# Side-chain changes in a nanobody designed against shikimate kinase

The target is shikimate kinase, with the sequence: METLAAAARNIVLIGMPGSGKSTIGALLARELAMPFIDTDLVLETREGRPLQQILDERGVTAFLALEESLLLSLNLAGHVVSTGGSAVYSPRAMGHLGKRGVVVFLDASLPVLRKRILNMGNRGIVLAPGRTLDDLYAERKPLYERYADLRISCDQDGPQKVLRKLLQELEIWSGPSKTA

The starting binder is a nanobody, numbered sequentially along its chain: QVQLQESGGGLVQAGGSLRLSCAASGRTDLIETVGWFRKAPGKEREFVAAIEWEDGSTYYADSVKGRFAFSRDNAKNTVYLQMNSLKPEDTAVYYCVALLLVPVTPTRPTIEAYWGQGTQVTVSS

Predicted complex (target, then binder):
């Protein structure tokens, strides 16, 4: 783990809303003594408003362009990075983030995502009109898989178990490679 | 590098007031924007307010607009969030974040972000 920080490589988390990117990212950063950045929070801070308000006022196309511009402006070394669920729509942004890092897909299955949203008691993420969680999942999962270097199943209970699995996989990735 | 120290949290009755502080040290000359966020149990992290370092422009989430006031003390590299008319739904851990524009490449600005550890605000009914 120190090898990733010493090499100034980032750990970039991608995945669906409800997959735990920000929670797991913050825990991982604390465990590895690496700085943490949540790109959604950076965007909100720079724009001075919540993401939903940006989306409502400017629409999806303008929002994605704003997100891409922010991501391309980030010059990060040795950070844990939590991305928005829509970051994978930008090949340029994903190329930039992956250039100096390992991209980790936090993969929560659709039944698990539904359960997590229901357990939040109608306070889950509001989907765009006419779209279901199933639609979003089907559209985005191939993109997450395309860009990921590592995939971590998040179907286990509790963020501590997910963190432990993630730490184990990162150690394998950054350690001695197995011969091909 | 910027270090952020938050303070001013605590327990207060509904309708009361608190003032949060976020003191910045290190490369504070590069700060572009400072923001406040909050995380409550069972809720998503929520943007609260931001201040632009250059001209002092402030921005607020609708949920706190008119009740919270963001300001800075130029002499101390410290920002304040005055929170008035507090409600139980304002209960959360409050975090400050500083965005720096770093001249890593002379032709393209780059951004670094730094976080505080958070301060607990509890509003009892």
């Amino acid at each position: 783990m120190e090898t990733l920080a010493a090499a100034a490589r980032n750990i970039v988390l991608i995945g669906m809303p409800g997959s735990g990117k920000s929670t797991i990212g913050a825990l991982l950063a604390r465990e590895l003594a690496m700085p943490f950045i949540d790109t959604d929070l950076v965007l909100e801070t720079r724009e001075g408003r919540p993401l939903q308000q940006i989306l409502d006022e400017r629409g999806v196309t303008a929002f994605l362009a704003l997100e891409e511009s922010l991501l391309l402006s980030l010059n990060l070394a040795g950070h844990v990075v939590s991305t928005g669920g829509s970051a994978v729509y930008s090949p340029r942004a994903m190329g930039h983030l992956g250039k100096r890092g390992v991209v980790v897909f936090l993969d929560a299955s659709l039944p698990v995502l539904r359960k997590r949203i229901l357990n939040m008691g109608n306070r889950g993420i509001v989907l765009a009109p006419g779209r279901t969680l199933d639609d979003l999942y089907a559209e985005r999962k191939p993109l997450y898989e395309r860009y990921a270097d590592l995939r971590i199943s998040c179907d286990q209970d509790g963020p501590q178990k997910v963190l432990r699995k993630l730490l184990q996989e990162l150690e394998i990735w950054s350690g001695p490679s197995k011969t091909a | 590098q910027v270090q952020l120290q938050e303070s001013g949290g605590g327990l207060v009755q509904a309708g009361g007031s608190l003032r949060l502080s976020c003191a910045a040290s290190g490369r504070t000359d590069l700060i572009e924007t400072v923001g406040w966020f909050r995380k409550a149990p069972g809720k998503e992290r929520e943007f609260v307010a931001a201040i632009e370092w250059e001209d002092g422009s402030t921005y607020y989430a609708d949920s706190v607009k008119g009740r919270f006031a963001f300001s800075r003390d130029n002499a101390k590299n410290t920002v304040y969030l005055q929170m008035n008319s507090l409600k139980p739904e304002d209960t959360a851990v409050y975090y400050c974040v500083a965005l720096l524009l770093v001249p890593v490449t002379p032709t393209r600005p780059t951004i670094e972000a730094y976080w505080g550890q958070g301060t607990q605000v509890t509003v009892s009914s």

Nothing here has been measured, and all structures and effects on binding are computed predictions.

1. The first change is V34S in CDR1, where the binder's Val34 only grazes target Thr45. Under V34S, predicted binding to the target is better, and the variant becomes the current lead. Ser34 is just as marginal a neighbour of Thr45, so the contacts do not explain the gain. A smaller, more polar residue may act indirectly, by altering how the loop sits.

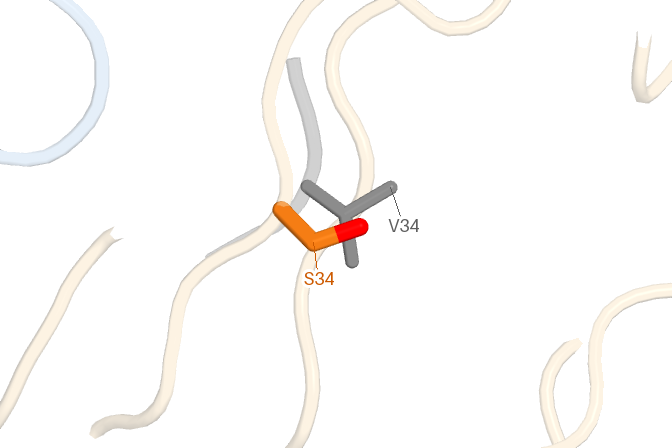
Close-up of V34S, with the old side chain gray and the new one orange; target residues, blue in other close-ups, are too distant to be drawn. Only one of the repeated predictions is pictured each time, with dashes for its possible hydrogen bonds; the description keeps to bonds found in a majority of the models.

2. In CDR2, A50Q puts a long amide side chain in place of Ala50, which lightly touches target Thr45 and Gly48. What A50Q does to predicted binding is weaken it greatly, and the alanine stays. No reliable complex emerges for the variant. A likely reason is that the target passes close enough here to leave room for little more than a methyl group.

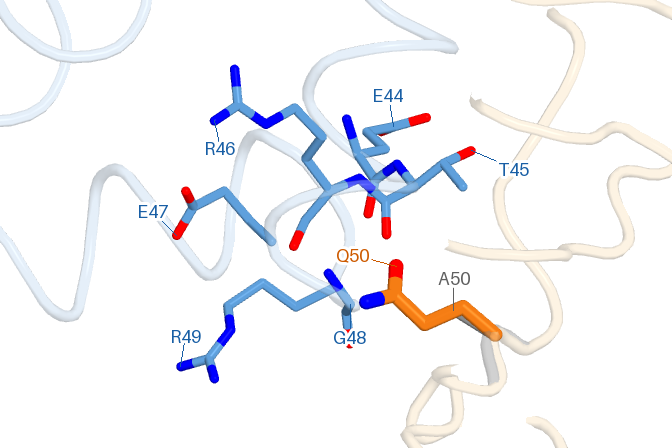
A50Q laid onto the earlier design's pose, beside target residues Glu44 to Arg49.

3. The change Y59L replaces Tyr59 of CDR2, which rests against Gly48 in a target loop. In this binder, Y59L is predicted to reduce binding sharply, and it is not kept. The binder can no longer be placed with confidence. Glycine leaves its backbone exposed, and a flat aromatic ring probably covers that surface better than a branched leucine can.

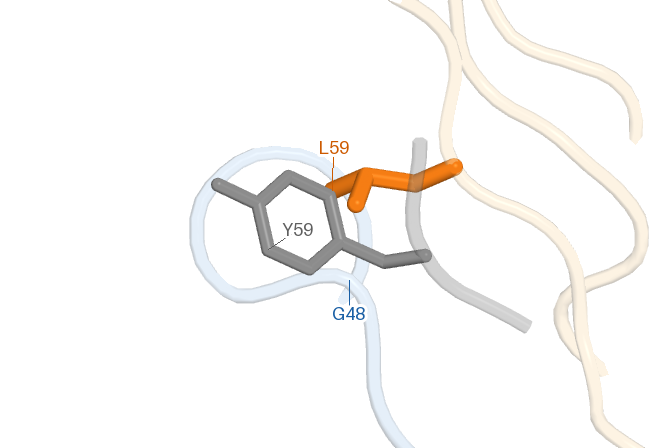
Close-up of Y59L with target Gly48.

4. This step, T33D, introduces a negative charge in CDR1, where Thr33 packs against Thr45 on a target helix. Under T33D, modelled binding is far worse, so the current lead stands. The aspartate's contacts are unknown because the pose is uncertain. Although target Arg46 is nearby, any attraction seems insufficient to offset the loss of packing surface and the cost of stripping water from a carboxylate.

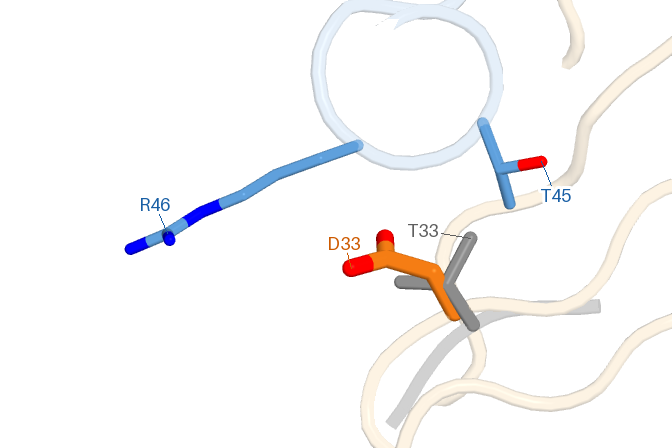
Close-up of T33D with target Thr45 and Arg46.

5. At the base of CDR3, V97R replaces Val97, which makes only glancing contact with target Thr45 in the current lead. The predicted effect of V97R is to weaken binding severely, and valine is retained. No dependable binding geometry is found. Arginine is long and charged, and it is plausibly hard to accommodate against the helix face that carries target Leu41 and Val42.

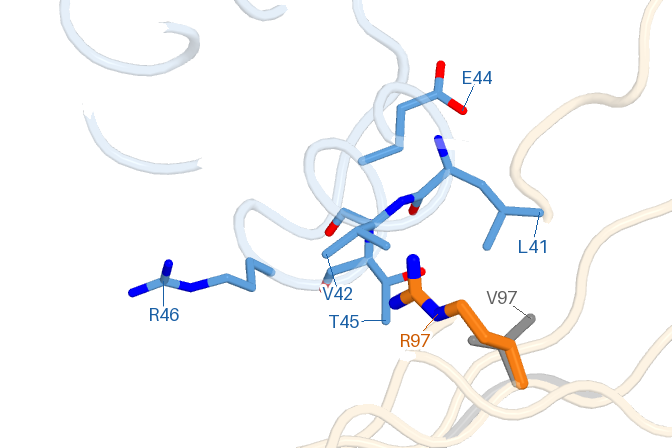
V97R laid onto the earlier design's pose, with target Leu41, Val42, Glu44, Thr45 and Arg46.

6. The change Y59I returns to the CDR2 tyrosine that lies against target Gly48. In this binder, Y59I greatly reduces computed binding, and Tyr59 remains. As with leucine, the arrangement of the complex is left in doubt. Together, the two aliphatic replacements suggest that hydrophobicity is not enough, and that the tyrosine's flat ring, reach or hydroxyl matters.

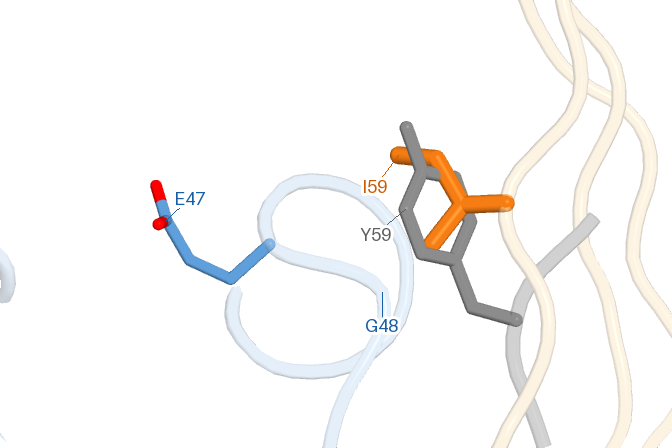
Close-up of Y59I with target Glu47 and Gly48.

7. In CDR3, L99Y replaces Leu99, which nestles against Val42, Thr45 and Arg46 of the target helix. Under L99Y, binding is predicted to be much worse, and the change is dropped. The variant yields no trustworthy pose. Leucine appears to match the surface between these helical turns, whereas a larger, rigid ring may hold the two proteins apart.

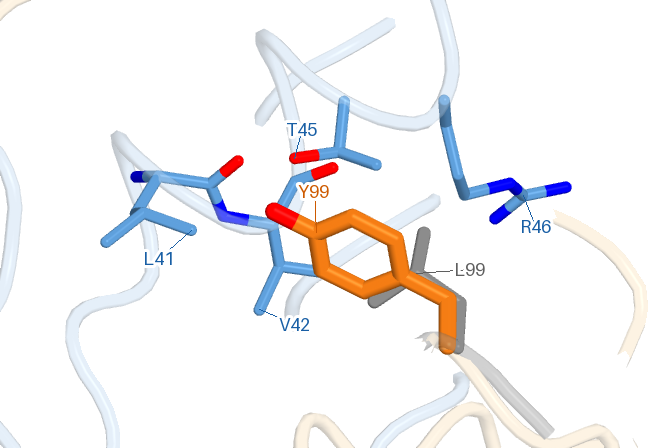
L99Y laid onto the earlier design's pose, with target Leu41, Val42, Thr45 and Arg46.

8. The change A50Y places an aromatic ring in CDR2, where Ala50 brushes target Thr45 and Gly48. What A50Y does to modelled binding is weaken it drastically, so alanine is again retained. The tyrosine's contacts cannot be assigned reliably. Glutamine and tyrosine differ in chemistry but are both much larger than alanine, which points to crowding as the shared problem.

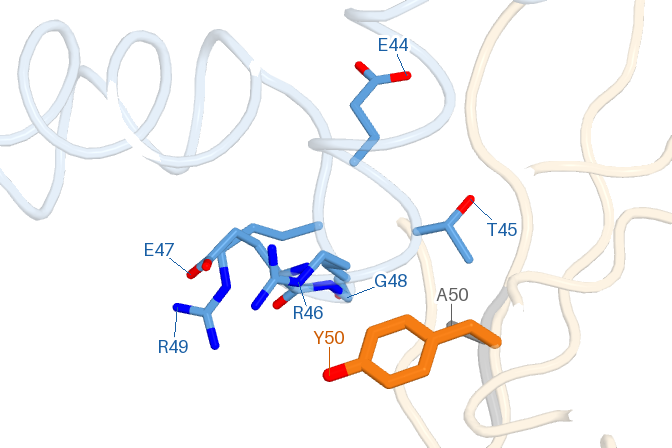
A50Y laid onto the earlier design's pose, beside target residues Glu44 to Arg49.

9. This step makes the change I111N in CDR3. Ile111 leans on target Arg46, and its backbone forms a hydrogen bond with the backbone of target Ser73. In this binder, I111N is expected to reduce binding steeply, and it is not adopted. No convincing complex results. Asparagine could in principle keep the backbone bond, so the likelier cause is the loss of nonpolar packing against the arginine side chain.

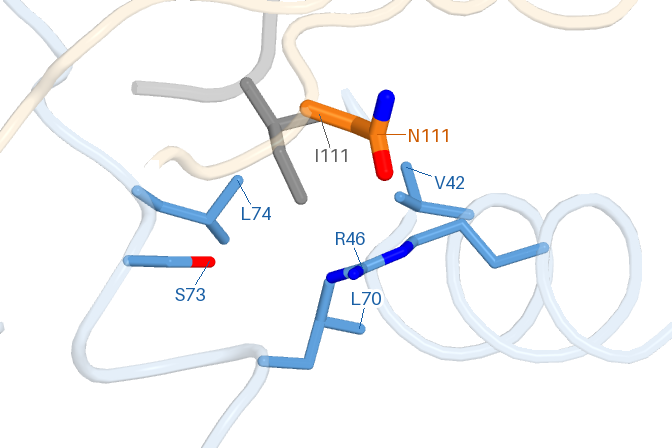
I111N laid onto the earlier design's pose, with target Val42, Arg46, Leu70, Ser73 and Leu74.

10. The change T110V swaps a hydroxyl for a methyl group at Thr110 of CDR3, which sits against target Asn75. Under T110V, predicted binding is essentially unaffected, and the current lead keeps its threonine. Val110 still contacts Asn75. That target residue also gains a backbone-to-backbone hydrogen bond with binder Ile111, along with packing and a hydrogen bond from binder Glu112. These additions bring no evident benefit, and valine is probably tolerated because it is shaped so much like threonine.

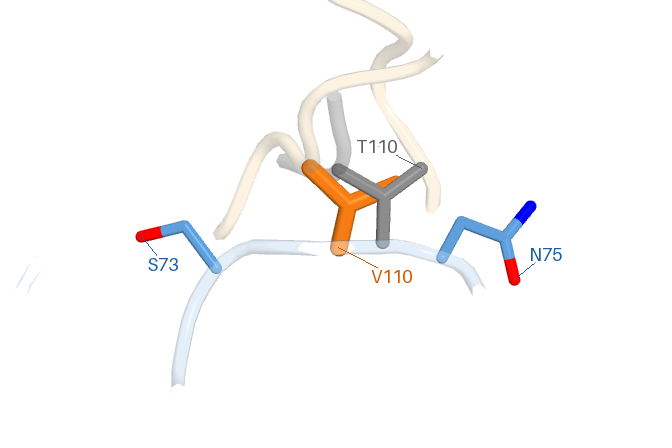
Close-up of T110V with target Ser73 and Asn75.

11. In the same loop, P109V replaces Pro109, which scarcely reaches target Ser73. The computed effect of P109V is to weaken binding greatly, and proline stays. The variant has no well-defined pose, and so faint an original contact does not account for the loss. Proline restricts the backbone, and it may hold CDR3 in a shape that presents its neighbours to the target.

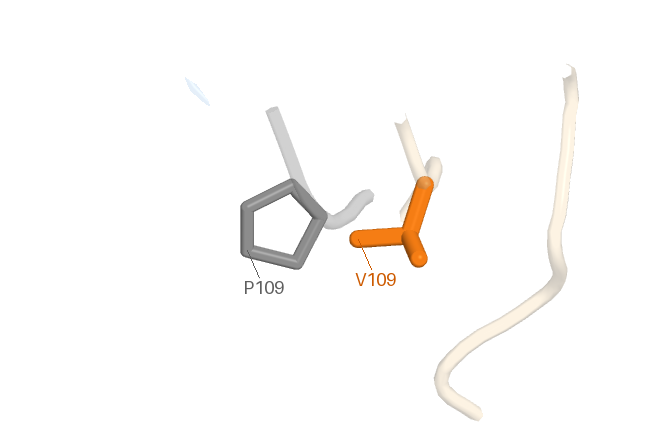
P109V laid onto the earlier design's pose, with no target residue near enough to be drawn.

12. The change T33S removes a methyl group from Thr33, the CDR1 residue lying against target Thr45. In this binder, T33S reduces predicted binding by a wide margin and is discarded. The serine cannot be located reliably relative to the target. Since it retains the hydroxyl, the result suggests, as aspartate does, that this position needs enough packing surface to engage the helix.

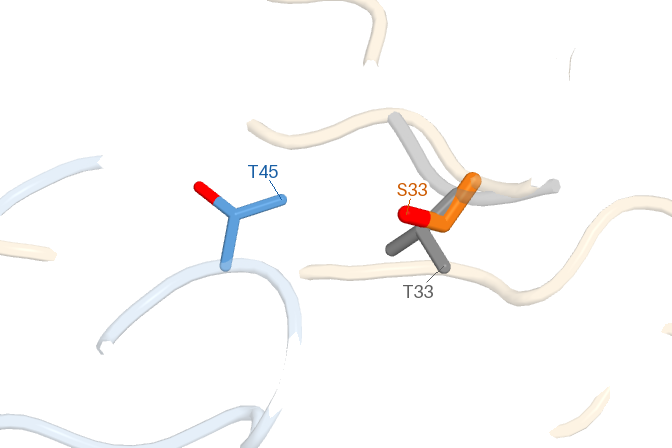
Close-up of T33S with target Thr45.

13. With L99P, a proline replaces the CDR3 leucine that contacts target Val42, Thr45 and Arg46. Under L99P, computed binding is far worse, and the current lead is unchanged. No credible docked arrangement is obtained. Proline lacks both the reach of leucine and a backbone amide hydrogen, so it may lose the fit to the helix while also distorting the start of CDR3.

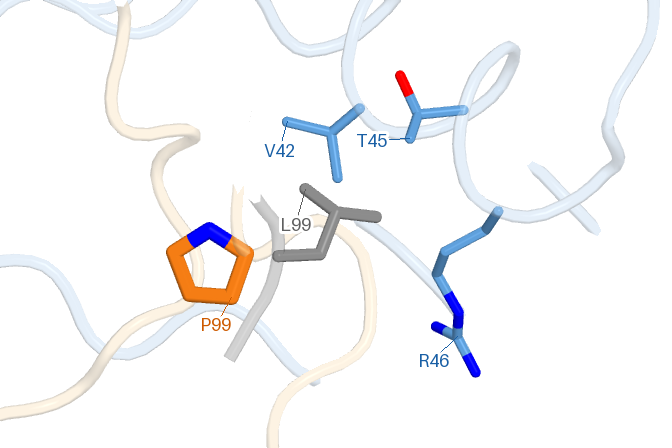
L99P laid onto the earlier design's pose, with target Val42, Thr45 and Arg46.

14. The change T33H brings an imidazole ring to CDR1 in place of the threonine that touches target Thr45. What T33H does to predicted binding is strengthen it, and the change joins V34S in the current lead. His33 packs against target Arg46 instead. Elsewhere, binder Thr110 gains a hydrogen bond to the backbone of target Asn75, while binder Phe37 loses its packing against Thr45 and binder Ile111 loses its backbone bond to target Ser73. The ring plausibly supplies a packing surface that serine and aspartate lack, although the wider rearrangement may also contribute.

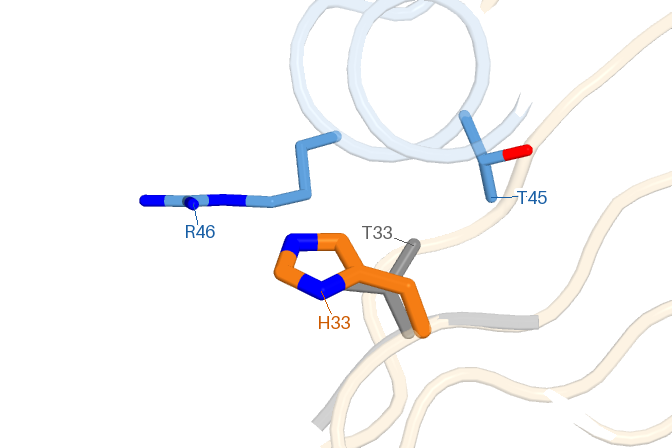
Close-up of T33H with target Thr45 and Arg46.

15. In CDR3, E112D shortens Glu112, which only skims target Leu76 and His79, while preserving its charge. In this binder, E112D boosts modelled binding and is carried forward with V34S and T33H. Asp112 packs against both target residues and forms a hydrogen bond with His79. The shorter side chain probably positions its carboxylate better for the histidine and has less flexibility to lose on binding.

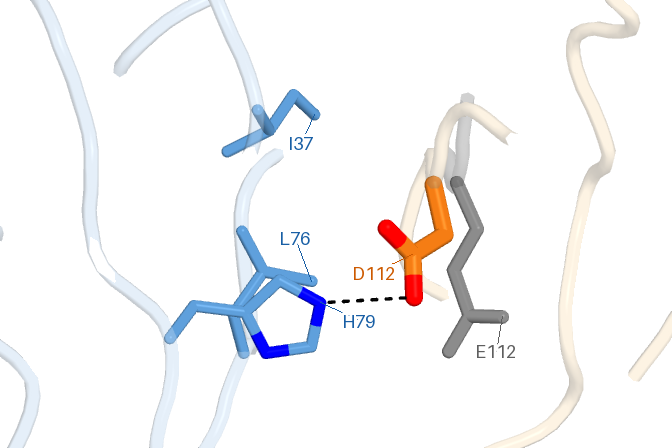
Close-up of E112D with target Ile37, Leu76 and His79.

16. The change L99F substitutes a nonpolar ring for Leu99 of CDR3, still seated against target Val42, Thr45 and Arg46. Under L99F, binding is predicted to be much worse, and leucine is kept. The pose is too uncertain to reveal new contacts. Phenylalanine fares like tyrosine despite lacking the hydroxyl, which implicates the size and shape of the ring.

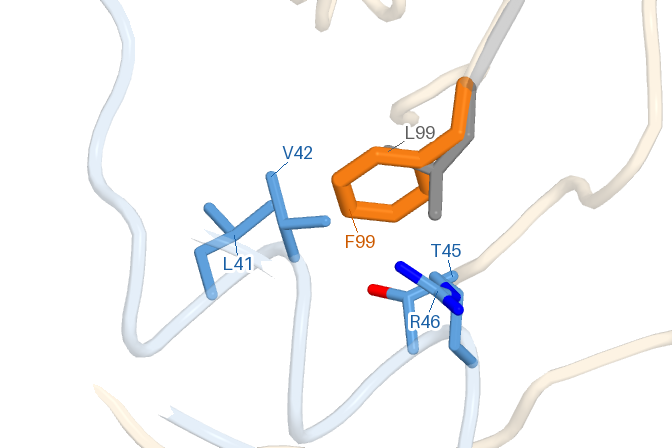
L99F laid onto the earlier design's pose, with target Leu41, Val42, Thr45 and Arg46.

17. With L99N, a polar residue of roughly similar outline replaces the same leucine, the partner of target Val42, Thr45 and Arg46. What L99N does to computed binding is weaken it severely, so the current lead stands. No reliable complex is found. Alongside the other replacements here, this suggests that the site needs both the nonpolar character and the dimensions of leucine.

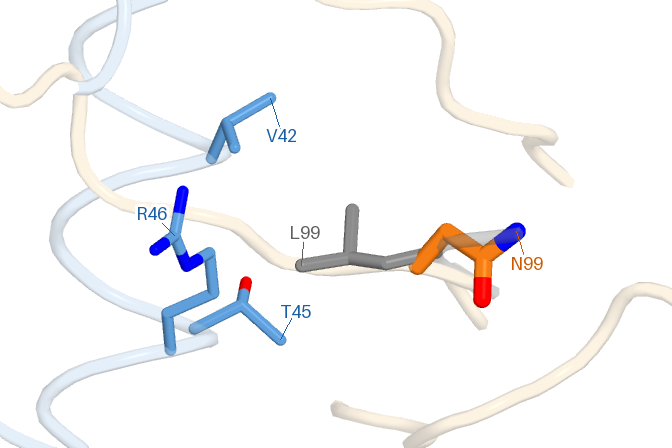
L99N laid onto the earlier design's pose, with target Val42, Thr45 and Arg46.

The best design overall carries V34S, T33H and E112D. It is predicted to bind far better than the starting nanobody, and its interface is modelled with confidence.

Its sequence is: QVQLQESGGGLVQAGGSLRLSCAASGRTDLIEHSGWFRKAPGKEREFVAAIEWEDGSTYYADSVKGRFAFSRDNAKNTVYLQMNSLKPEDTAVYYCVALLLVPVTPTRPTIDAYWGQGTQVTVSS

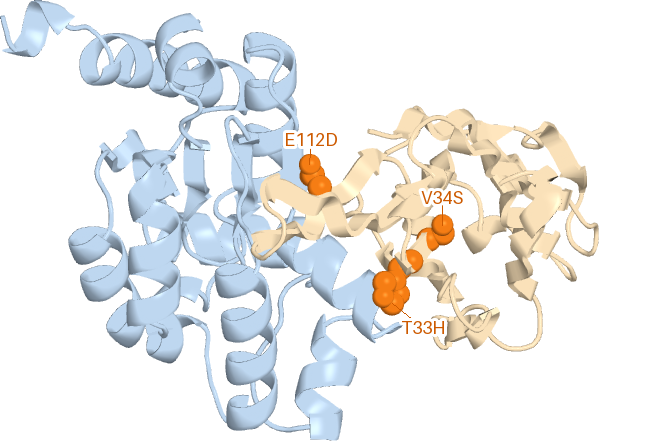
The whole final complex, with the target pale blue, the binder pale orange and the side chains that differ from the start as orange spheres.

The predictions favor a binder that closely fits the target helix around Leu41 to Arg46 and the loop that follows it. On the binder, this means leucine at position 99, a nonpolar residue such as isoleucine at 111, and a side chain with ample packing surface at 33, where histidine is the best of those tried. All of these meet target Arg46. Near target Thr45 and Gly48, the preferred binder residues are a small alanine at 50 and a flat tyrosine at 59.

A second patch, around target Asn75, Leu76 and His79, engages binder residues 108 to 112. Here the predictions favor aspartate over glutamate at 112 and proline over valine at 109, while 110 accepts threonine or valine. Serine is also preferred to valine at binder position 34, for reasons the contacts do not reveal.

The framework completes the modelled interface, although no step tests its contribution. Binder Phe37 and Trp115 cover target Leu41, binder Phe47 lies along target Gly48 to Pro50, and binder Arg45 forms a salt bridge with target Asp38 and a hydrogen bond with target Ser22.

The binder changes that the predictions disfavor are added bulk at 50, aliphatic replacements at 59, serine or aspartate at 33, arginine at 97, aromatic rings or proline at 99, and asparagine at 99 or 111. Positions 50, 97 and 109 also suggest that a residue making only light contact is not necessarily free to vary.